Scientist: The target is the transcription factor Pcc1 from Galdieria: MESESSTWPCYEEHWVPFASPDLALVALKSIQADPELRPNQVKRILSVQDNSLHVQLYAKDERALRMALQSLQQMIYVVQTAITWFSTDYWKTAA

The starting nanobody, numbered sequentially like the target, is: EVQLVESGGGLVQAGGSLRLSCVASGITYKLIAMAWYRQPPGNERDWVATILNAVPLYADSVKGRFTVSRDNAKNTLYLQMNSLEPEDTATYYCWDFQNKIWGQGTLVTVSS

Structure prediction before any mutation:
Amino acid sequence: MESESSTWPCYEEHWVPFASPDLALVALKSIQADPELRPNQVKRILSVQDNSLHVQLYAKDERALRMALQSLQQMIYVVQTAITWFSTDYWKTAA
Amino acid sequence: EVQLVESGGGLVQAGGSLRLSCVASGITYKLIAMAWYRQPPGNERDWVATILNAVPLYADSVKGRFTVSRDNAKNTLYLQMNSLEPEDTATYYCWDFQNKIWGQGTLVTVSS
């Protein structure tokens, strides 16, 4: 059994807030629909805690970490922007 | 330049079905987030459905009757509308969250 730090020495984490746990879960599912392209270089763990999407990235080296982070940040930004835009509309209809 | 063109609107009787299309052109990247909105005559634009990557979300008023989907190969967003009601009468607009642009709209009229 191999520890993540010995296999994946580069690590970064991010917390992305949303208006509710339901919306954070929508973001999680949206991002998980695209699997990691380089699973032998990067391990990606996504979860929801309270109103936040928790993103953990492990990578074999710093270059792999930067490439994976750039790609993931792009998707997170689009998803976050979309959710922010329609969240008031969503609450109007959810009642 | 990115453009969105809706089509498929028309006159239909209550209980009927229509399928709307929104073709995106000028795209050089993956479209992740798109939506359908509608504007009933004399009213504000209301949210109908959003697709985030593969996750569909619906307004309560259309849940179970409308289905949003996407064909990435054609850069086309669809809205399948079943069990249409006169209250669904509106101009339907496609929205691109990434470029923040609207389509021109397609009119749906549901007669009783």
């Amino acid at each position: 059994m191999e520890s993540e730090s010995s296999t994946w020495p580069c690590y970064e984490e991010h917390w992305v807030p949303f208006a509710s746990p339901d919306l954070a879960l929508v973001a999680l599912k949206s991002i998980q629909a695209d699997p990691e392209l380089r699973p032998n270089q990067v391990k990606r763990i996504l979860s929801v805690q309270d109103n936040s999407l928790h993103v953990q990235l492990y990578a074999k080296d710093e270059r792999a970490l930067r490439m994976a982070l750039q790609s993931l940040q792009q998707m997170i930004y689009v998803v976050q922007t979309a959710i922010t835009w329609f969240s008031t509309d969503y609450w109007k209809t959810a009642a | 330049e990115v453009q969105l063109v809706e089509s498929g609107g028309g006159l239909v009787q209550a209980g009927g079905s229509l399928r709307l299309s929104c073709v995106a052109s000028g795209i050089t990247y993956k479209l992740i987030a798109m939506a359908w909105y509608r504007q009933p005559p004399g009213n504000e634009r209301d949210w109908v459905a959003t697709i985030l990557n593969a996750v569909p979300l619906y307004a309560d008023s259309v849940k179970g009757r409308f289905t949003v989907s996407r064909d990435n190969a054609k850069n086309t967003l669809y809205l399948q509308m079943n069990s249409l009601e006169p209250e669904d009468t509106a101009t339907y607009y496609c929205w691109d969250f990434q470029n923040k642009i609207w389509g021109q709209g397609t009119l749906v009229t549901v007669s009783s």

Colleague: All the structures and binding effects discussed here are predicted, and none is measured.

Scientist: What does lysine in place of the nanobody's Tyr29 do?

Colleague: Tyr29, in CDR1, has no consistent contact with the target. The candidate ranks about the same, so the starting design stays. Lysine finds no partner either, which probably explains the indifference.

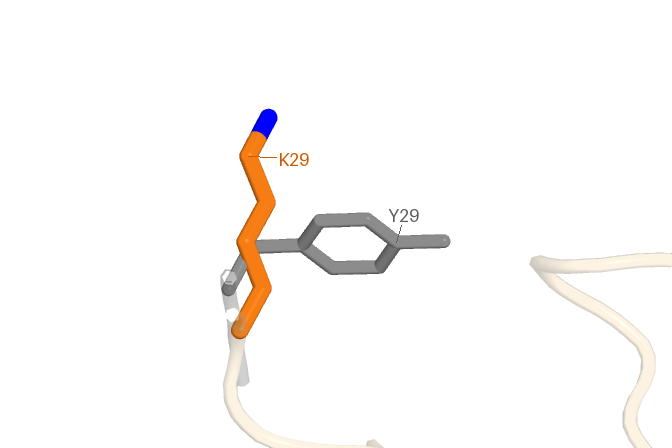
Lysine in place of Tyr29, with the old side chain gray and the new one orange; target residues, blue in close-ups, are too distant to appear. Dashes in these pictures mark polar contacts in a single prediction; a bond that most other predictions lack is treated as absent in the text.

Scientist: And glutamine in place of the binder's Ala33?

Colleague: This CDR1 alanine just grazes target Val78 and Ala82. The candidate ranks far worse and is dropped. No reliable binding arrangement emerges, perhaps because the longer side chain has no room against the target helix.

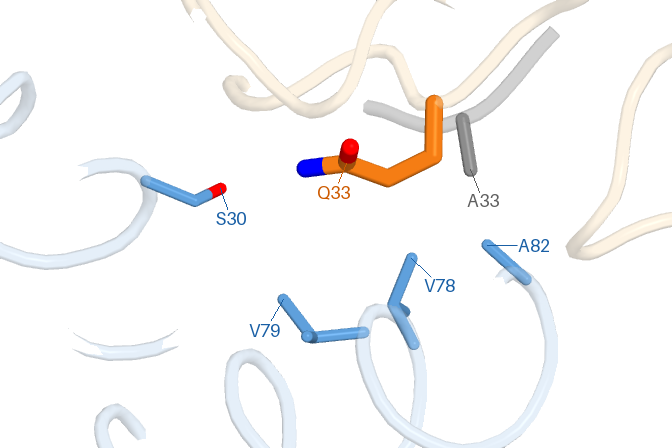
Glutamine in place of binder Ala33, with target Ser30, Val78, Val79 and Ala82.

Scientist: What about asparagine in place of Ala59, leucine in place of Trp95 and tyrosine in place of Phe97?

Colleague: Ala59, in CDR2, has no regular partner. In CDR3, Trp95 rests on target Trp85, and Phe97 on target Ala82, Trp85 and Phe86. This ranks better and becomes the best design so far.

Asn59 stays out of contact, Leu95 keeps target Trp85, and Tyr97 keeps target Ala82 and Trp85. Binder Lys100 also reaches that tryptophan, while binder Tyr37 and Leu52 lose hydrogen bonds. These mixed changes don't explain the gain or single out one replacement.

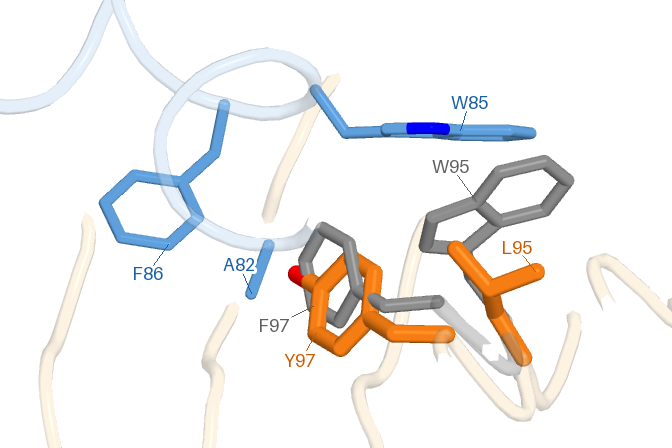
Tyrosine in place of Phe97 and leucine in place of Trp95, with target Ala82, Trp85 and Phe86.

Scientist: Building on that, threonine in place of Lys30, lysine in place of Leu52 and glycine in place of Asn53?

Colleague: Lys30, in CDR1, forms a salt bridge with target Asp34. In CDR2, Leu52 brushes target Val26, Ser30, Val79 and Ala82, while Asn53 hydrogen-bonds to the target's Ser30 backbone and Asp34. The result ranks far worse and is set aside. Its placement is uncertain, plausibly because polar links vanish as a charge enters largely nonpolar surroundings.

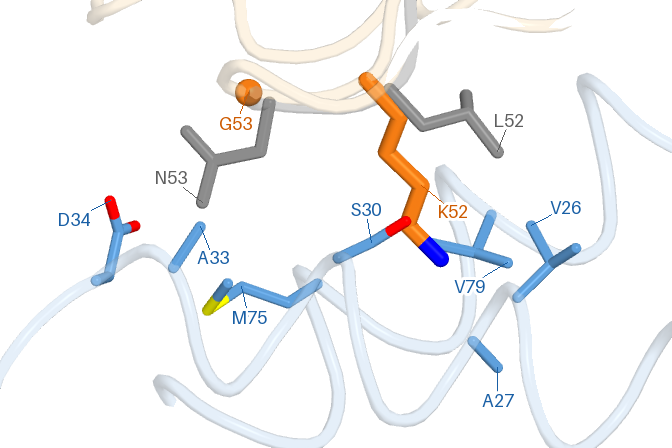
Lysine in place of Leu52 and glycine in place of Asn53, overlaid on the earlier pose, with target Ser30, Asp34 and Val79.

Scientist: How about leucine in place of binder Ala33, methionine in place of Thr50 and glutamine in place of Asn53?

Colleague: The alanine skims target Val78, Thr50 in CDR2 meets target Phe86, and Asn53 bonds to target Ser30 and Asp34. This candidate ranks far worse. No convincing complex is predicted, and since every side chain grows, crowding is a reasonable guess.

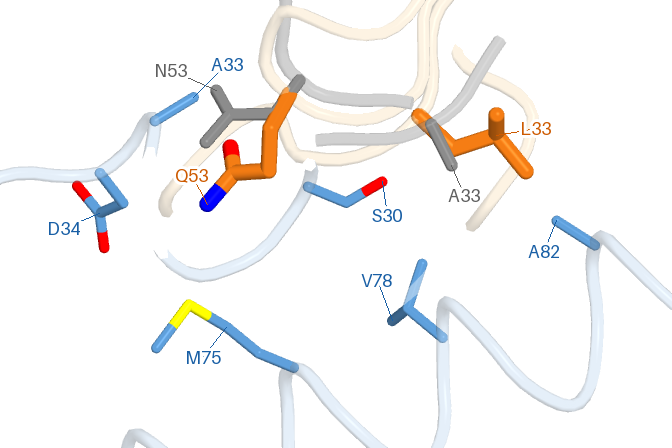
Glutamine in place of Asn53 and leucine in place of binder Ala33, with target Ser30, Asp34 and Val78.

Scientist: In CDR3, aspartate in place of Leu95, valine in place of Tyr97 and tyrosine in place of Lys100?

Colleague: The old residues all lie against target Trp85, and Tyr97 also meets target Ala82. The combination ranks far worse than the best design so far. Tyr100 still touches the tryptophan, but Asp95 loses contact and Val97 retains only the alanine. A carboxylate and a short side chain probably cover that broad ring poorly.

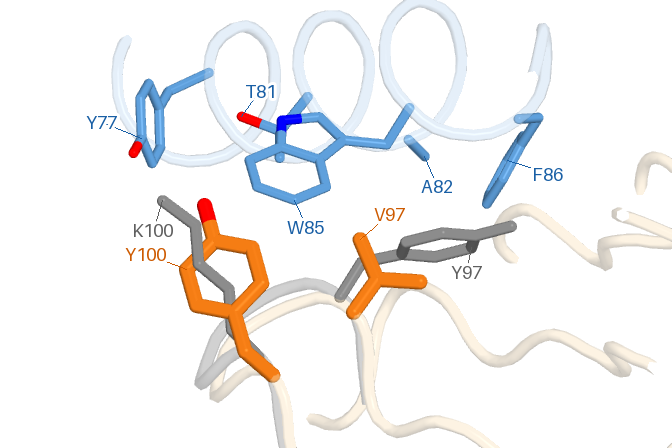
Valine in place of Tyr97 and tyrosine in place of Lys100, with target Thr81, Ala82 and Trp85.

Scientist: What if the only replacement is phenylalanine in place of Tyr97?

Colleague: Tyr97 sits against target Ala82 and Trp85. Removing its hydroxyl makes the design rank worse, so tyrosine stays. Phenylalanine touches the same residues, leaving the difference unexplained by contacts.

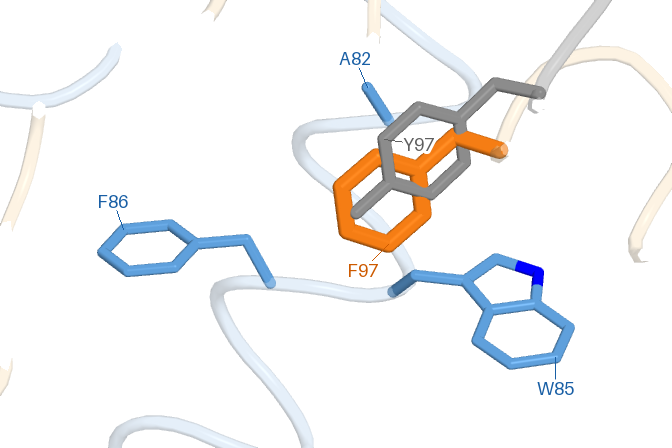
Phenylalanine in place of Tyr97, with target Ala82, Trp85 and Phe86.

Scientist: And alanine in place of Asn53, arginine in place of Tyr97 and leucine in place of Gln98?

Colleague: Asn53 hydrogen-bonds to target Ser30 and Asp34, Tyr97 covers target Ala82 and Trp85, and Gln98 in CDR3 leans on target Val78. This ranks far worse, with no dependable placement. Lost hydrogen bonds and a charge on a nonpolar patch could both contribute.

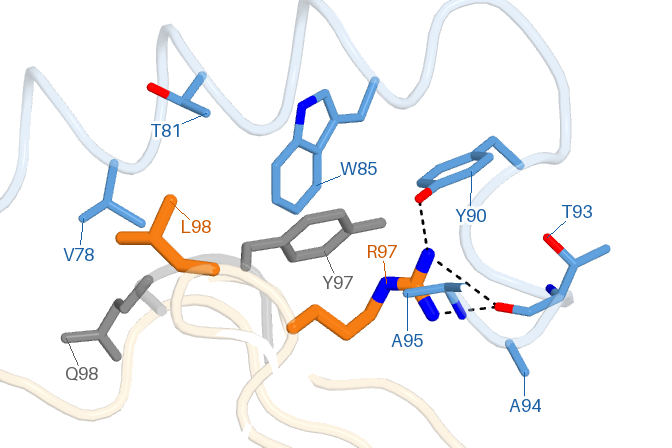
Arginine in place of Tyr97 and leucine in place of Gln98, with target Val78, Thr81 and Trp85.

Scientist: What happens with glutamine in place of Leu57?

Colleague: Leu57, in CDR2, touches target Val26 and Phe86. The candidate ranks better and is now the best design so far. Glutamine keeps both partners, while binder Leu52 settles against target Ser30 and binder Val55 leaves target Lys29. Perhaps glutamine's carbon stem preserves the packing while its amide suits a partly exposed position.

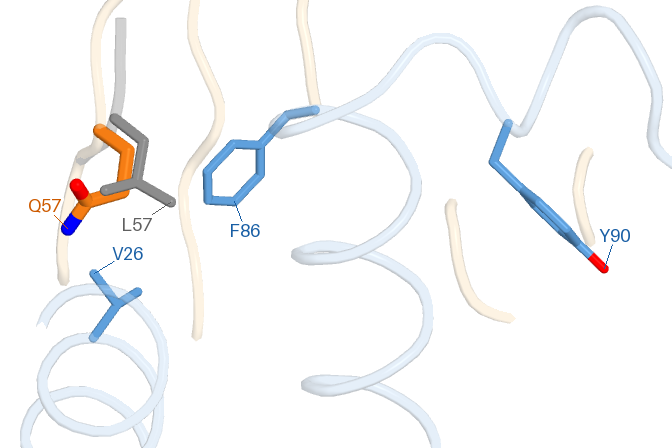
Glutamine in place of Leu57, with target Val26, Phe86 and Tyr90.

Scientist: From there, lysine in place of Tyr29, tryptophan in place of Leu95 and phenylalanine in place of Tyr97?

Colleague: Tyr29 still lacks a partner, Leu95 meets target Trp85, and Tyr97 meets target Ala82 and Trp85. This ranks better, and all three replacements carry forward.

Binder Lys29 makes no lasting contact. Trp95 and Phe97 keep their predecessors' partners, and Phe97 adds target Thr81. Binder Tyr37 gains contact with target Trp85 as binder Lys100 loses it. Phenylalanine ranks worse in the earlier design with Leu95, so its effect may depend on its neighbors, though no replacement here earns the credit alone.

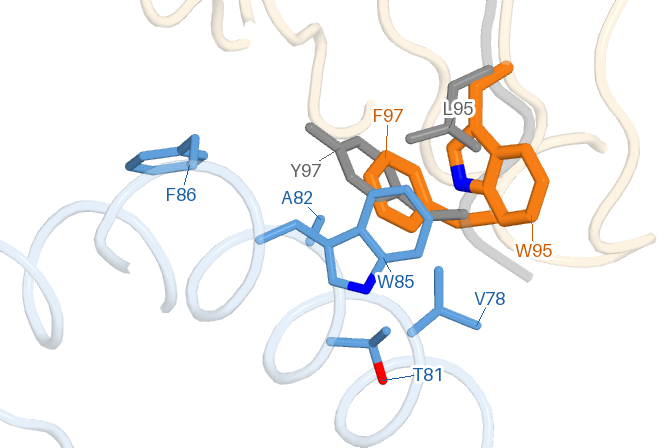
Phenylalanine in place of Tyr97 and tryptophan in place of Leu95, with target Thr81, Ala82 and Trp85.

Scientist: How does tyrosine in place of Leu52 fare?

Colleague: Leu52 now nestles against target Ser30 and Ala82. With tyrosine the design ranks far worse, so leucine remains. The complex has no trustworthy arrangement, suggesting that the ring fits poorly between the two target helices.

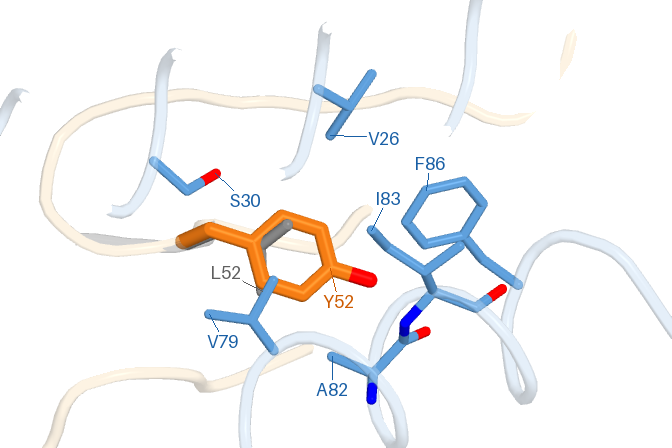
Tyrosine in place of Leu52, overlaid on the earlier pose, with target Ser30, Val79 and Ala82.

Scientist: What about serine in place of Lys30, arginine in place of Ile32 and leucine in place of Phe97?

Colleague: Lys30 pairs with target Asp34, Ile32 in CDR1 lies on target Met75 and Val78, and Phe97 spans target Thr81, Ala82 and Trp85. The candidate ranks far worse and is discarded.

The nanobody shifts. Its Ser30 has no partner, Arg32 forms salt bridges with target Asp34 and Glu36 but loses Met75, and Leu97 loses target Thr81. The new charge pairs apparently cannot make up for the disturbed packing.

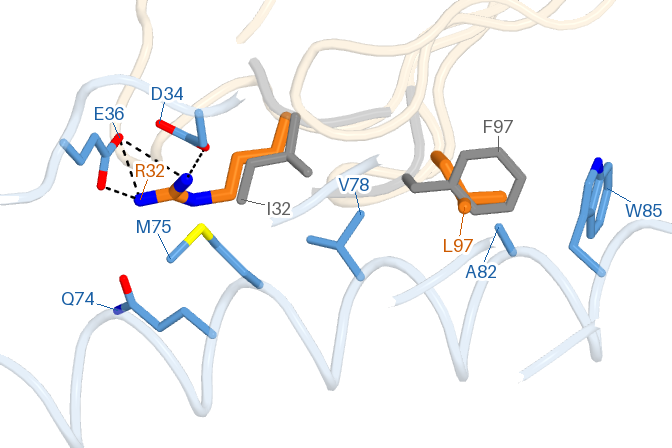
Leucine in place of Phe97 and arginine in place of Ile32, with target Asp34, Glu36, Met75 and Trp85.

Scientist: In CDR2, arginine in place of Thr50, isoleucine in place of Leu52 and histidine in place of Gln57?

Colleague: Thr50 and Gln57 share target Phe86, with Gln57 also on target Val26, and Leu52 meets target Ser30 and Ala82. Together the replacements rank far worse, and the binding mode is unresolved. Arginine's bulk and charge may be responsible, although isoleucine's branching or histidine's ring could matter too.

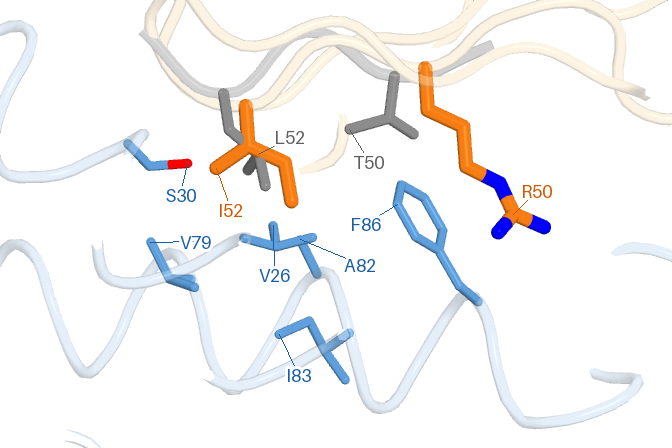
Isoleucine in place of Leu52 and arginine in place of Thr50, with target Ser30, Ala82 and Phe86.

Scientist: And histidine in place of Leu52, leucine in place of Val55 and tryptophan in place of Phe97?

Colleague: Leu52 contacts target Ser30 and Ala82, nearby Val55 contacts target Lys29 and Ser30, and Phe97 covers target Thr81, Ala82 and Trp85. This ranks far worse. No clear docking emerges, possibly because the bulkier shapes hold the loops away from the helices.

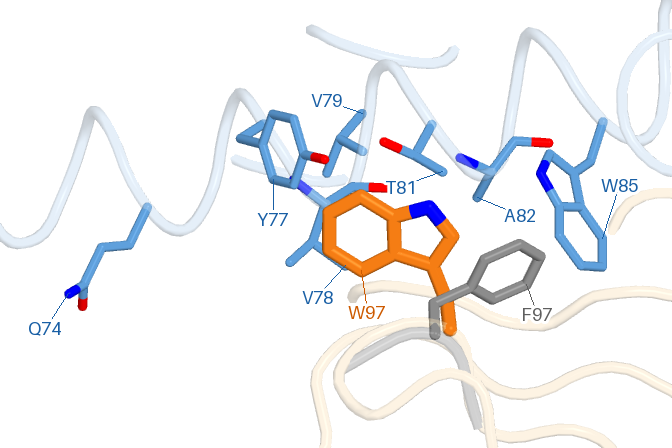
Tryptophan in place of Phe97, overlaid on the earlier pose, with target Thr81, Ala82 and Trp85.

Scientist: What comes of glutamate in place of Leu52, glycine in place of Ala54 and tyrosine in place of Gln57?

Colleague: Leu52 adjoins target Ser30 and Ala82, Ala54 lightly brushes target Ala33, and Gln57 rests on target Val26 and Phe86. The candidate ranks far worse and cannot be placed reliably. Burying a carboxylate would probably be costly, and glycine may loosen CDR2.

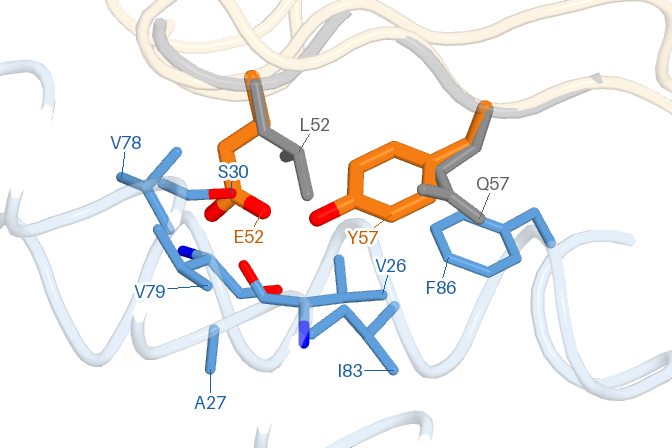
Glutamate in place of Leu52 and tyrosine in place of Gln57, overlaid on the earlier pose, with target Val26, Ser30 and Phe86.

Scientist: How about methionine in place of Ile32, serine in place of Leu52 and tyrosine in place of Gln57?

Colleague: Ile32 touches target Met75 and Val78, Leu52 target Ser30 and Ala82, and Gln57 target Val26 and Phe86. Against the best design so far, this ranks far worse, without a credible complex. Serine may leave leucine's space unfilled, but its effect isn't isolated.

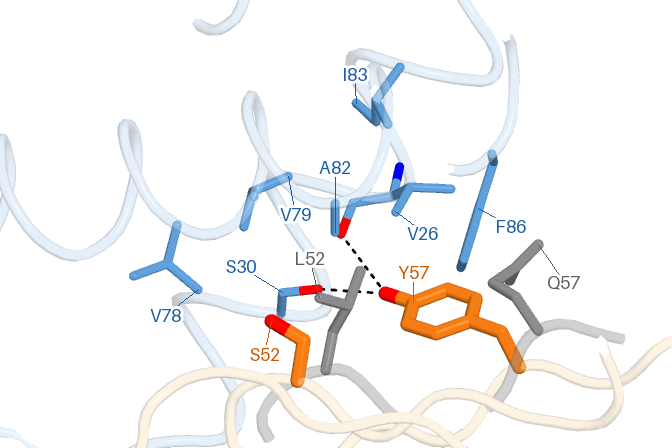
Serine in place of Leu52 and tyrosine in place of Gln57, with target Val26, Ser30, Ala82 and Phe86.

Scientist: What does asparagine in place of Phe97 do by itself?

Colleague: The phenyl ring lies across target Thr81, Ala82 and Trp85. Without it the design ranks far worse, so it stays. Asn97 retains only the tryptophan, which binder Tyr37 and Trp102 no longer pack against. CDR2 gains hydrogen bonds to target Ser30 and Asp34, but the lost nonpolar packing seems to matter more.

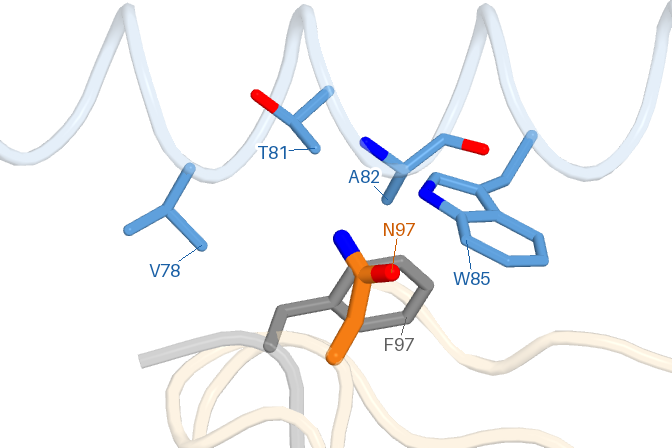
Asparagine in place of Phe97, with target Val78, Thr81, Ala82 and Trp85.

Scientist: And glutamate in place of binder Ala33, isoleucine in place of Asn53 and valine in place of Phe97?

Colleague: The alanine grazes target Val78 and Ala82, Asn53 bonds to the target's Ser30 backbone, and Phe97 covers target Thr81, Ala82 and Trp85. This combination ranks far worse, and its position on the target is doubtful. A cramped charge, a missing hydrogen-bonding group and a lost ring are all possible causes.

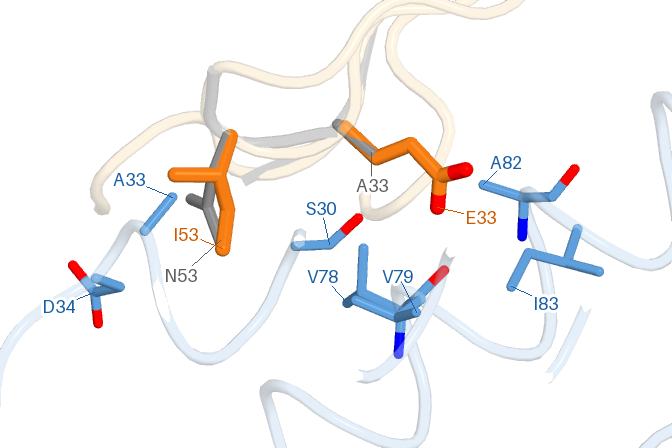
Isoleucine in place of Asn53 and glutamate in place of binder Ala33, overlaid on the earlier pose, with target Ser30, Val78 and Ala82.

Scientist: What about glycine in place of both binder Ala33 and Asn53, with methionine in place of Phe97?

Colleague: The same target contacts are at stake: Val78 and Ala82 for the alanine, Ser30 for the asparagine, and Thr81, Ala82 and Trp85 for the ring. The candidate ranks far worse and is not kept. No definite arrangement is predicted. The glycines may make the loops too flexible, and methionine lacks a flat aromatic face.

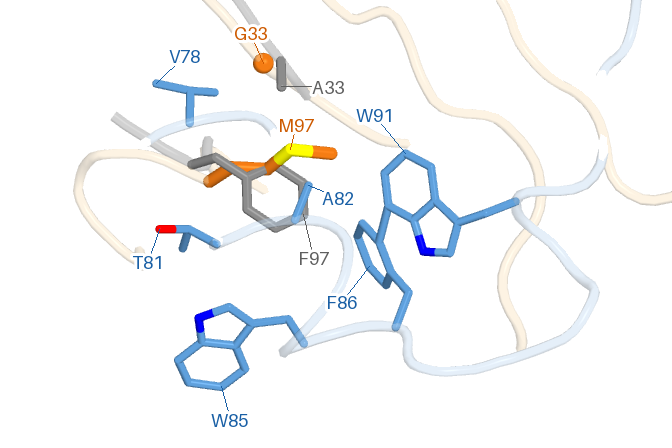
Methionine in place of Phe97 and glycine in place of binder Ala33, with target Val78, Ala82 and Trp85.

Scientist: Which design is best overall?

Colleague: The one with lysine in place of Tyr29, glutamine in place of Leu57 and asparagine in place of Ala59, with the original Trp95 and Phe97 restored. It ranks far better than the start, and its interface is confidently predicted. Its sequence is: EVQLVESGGGLVQAGGSLRLSCVASGITKKLIAMAWYRQPPGNERDWVATILNAVPQYNDSVKGRFTVSRDNAKNTLYLQMNSLEPEDTATYYCWDFQNKIWGQGTLVTVSS

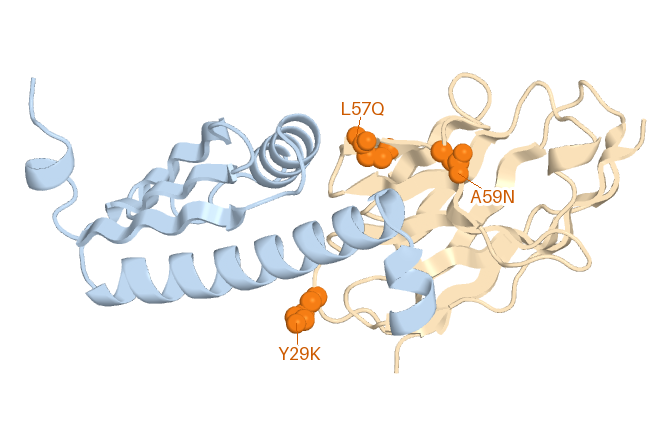
The final complex, with the target pale blue, the binder pale orange and side chains that differ from the start as orange spheres.

Scientist: So what does this target want from a binder?

Colleague: The predictions favor aromatic packing around target Trp85, supplied by binder Tyr37, Trp95, Phe97 and Trp102. At binder position 97, tyrosine is preferred alongside Leu95, while the best design pairs phenylalanine with Trp95.

Along the helices, they favor keeping the binder's nonpolar Ile32 and Leu52, small Ala33 and compact Thr50, with glutamine at 57 against target Val26 and Phe86. That glutamine is the only replacement shown to help on its own. The best design also has salt bridges from binder Lys30 to target Asp34 and binder Glu44 to target Lys92, plus a hydrogen bond from binder Asn53 to the target's Ser30 backbone.

The clearest things to avoid in the binder are glutamine at 33, tyrosine at 52 and asparagine at 97. New charges in the packed center and glycines in the contact loops also look unfavorable, though that evidence comes only from combined replacements.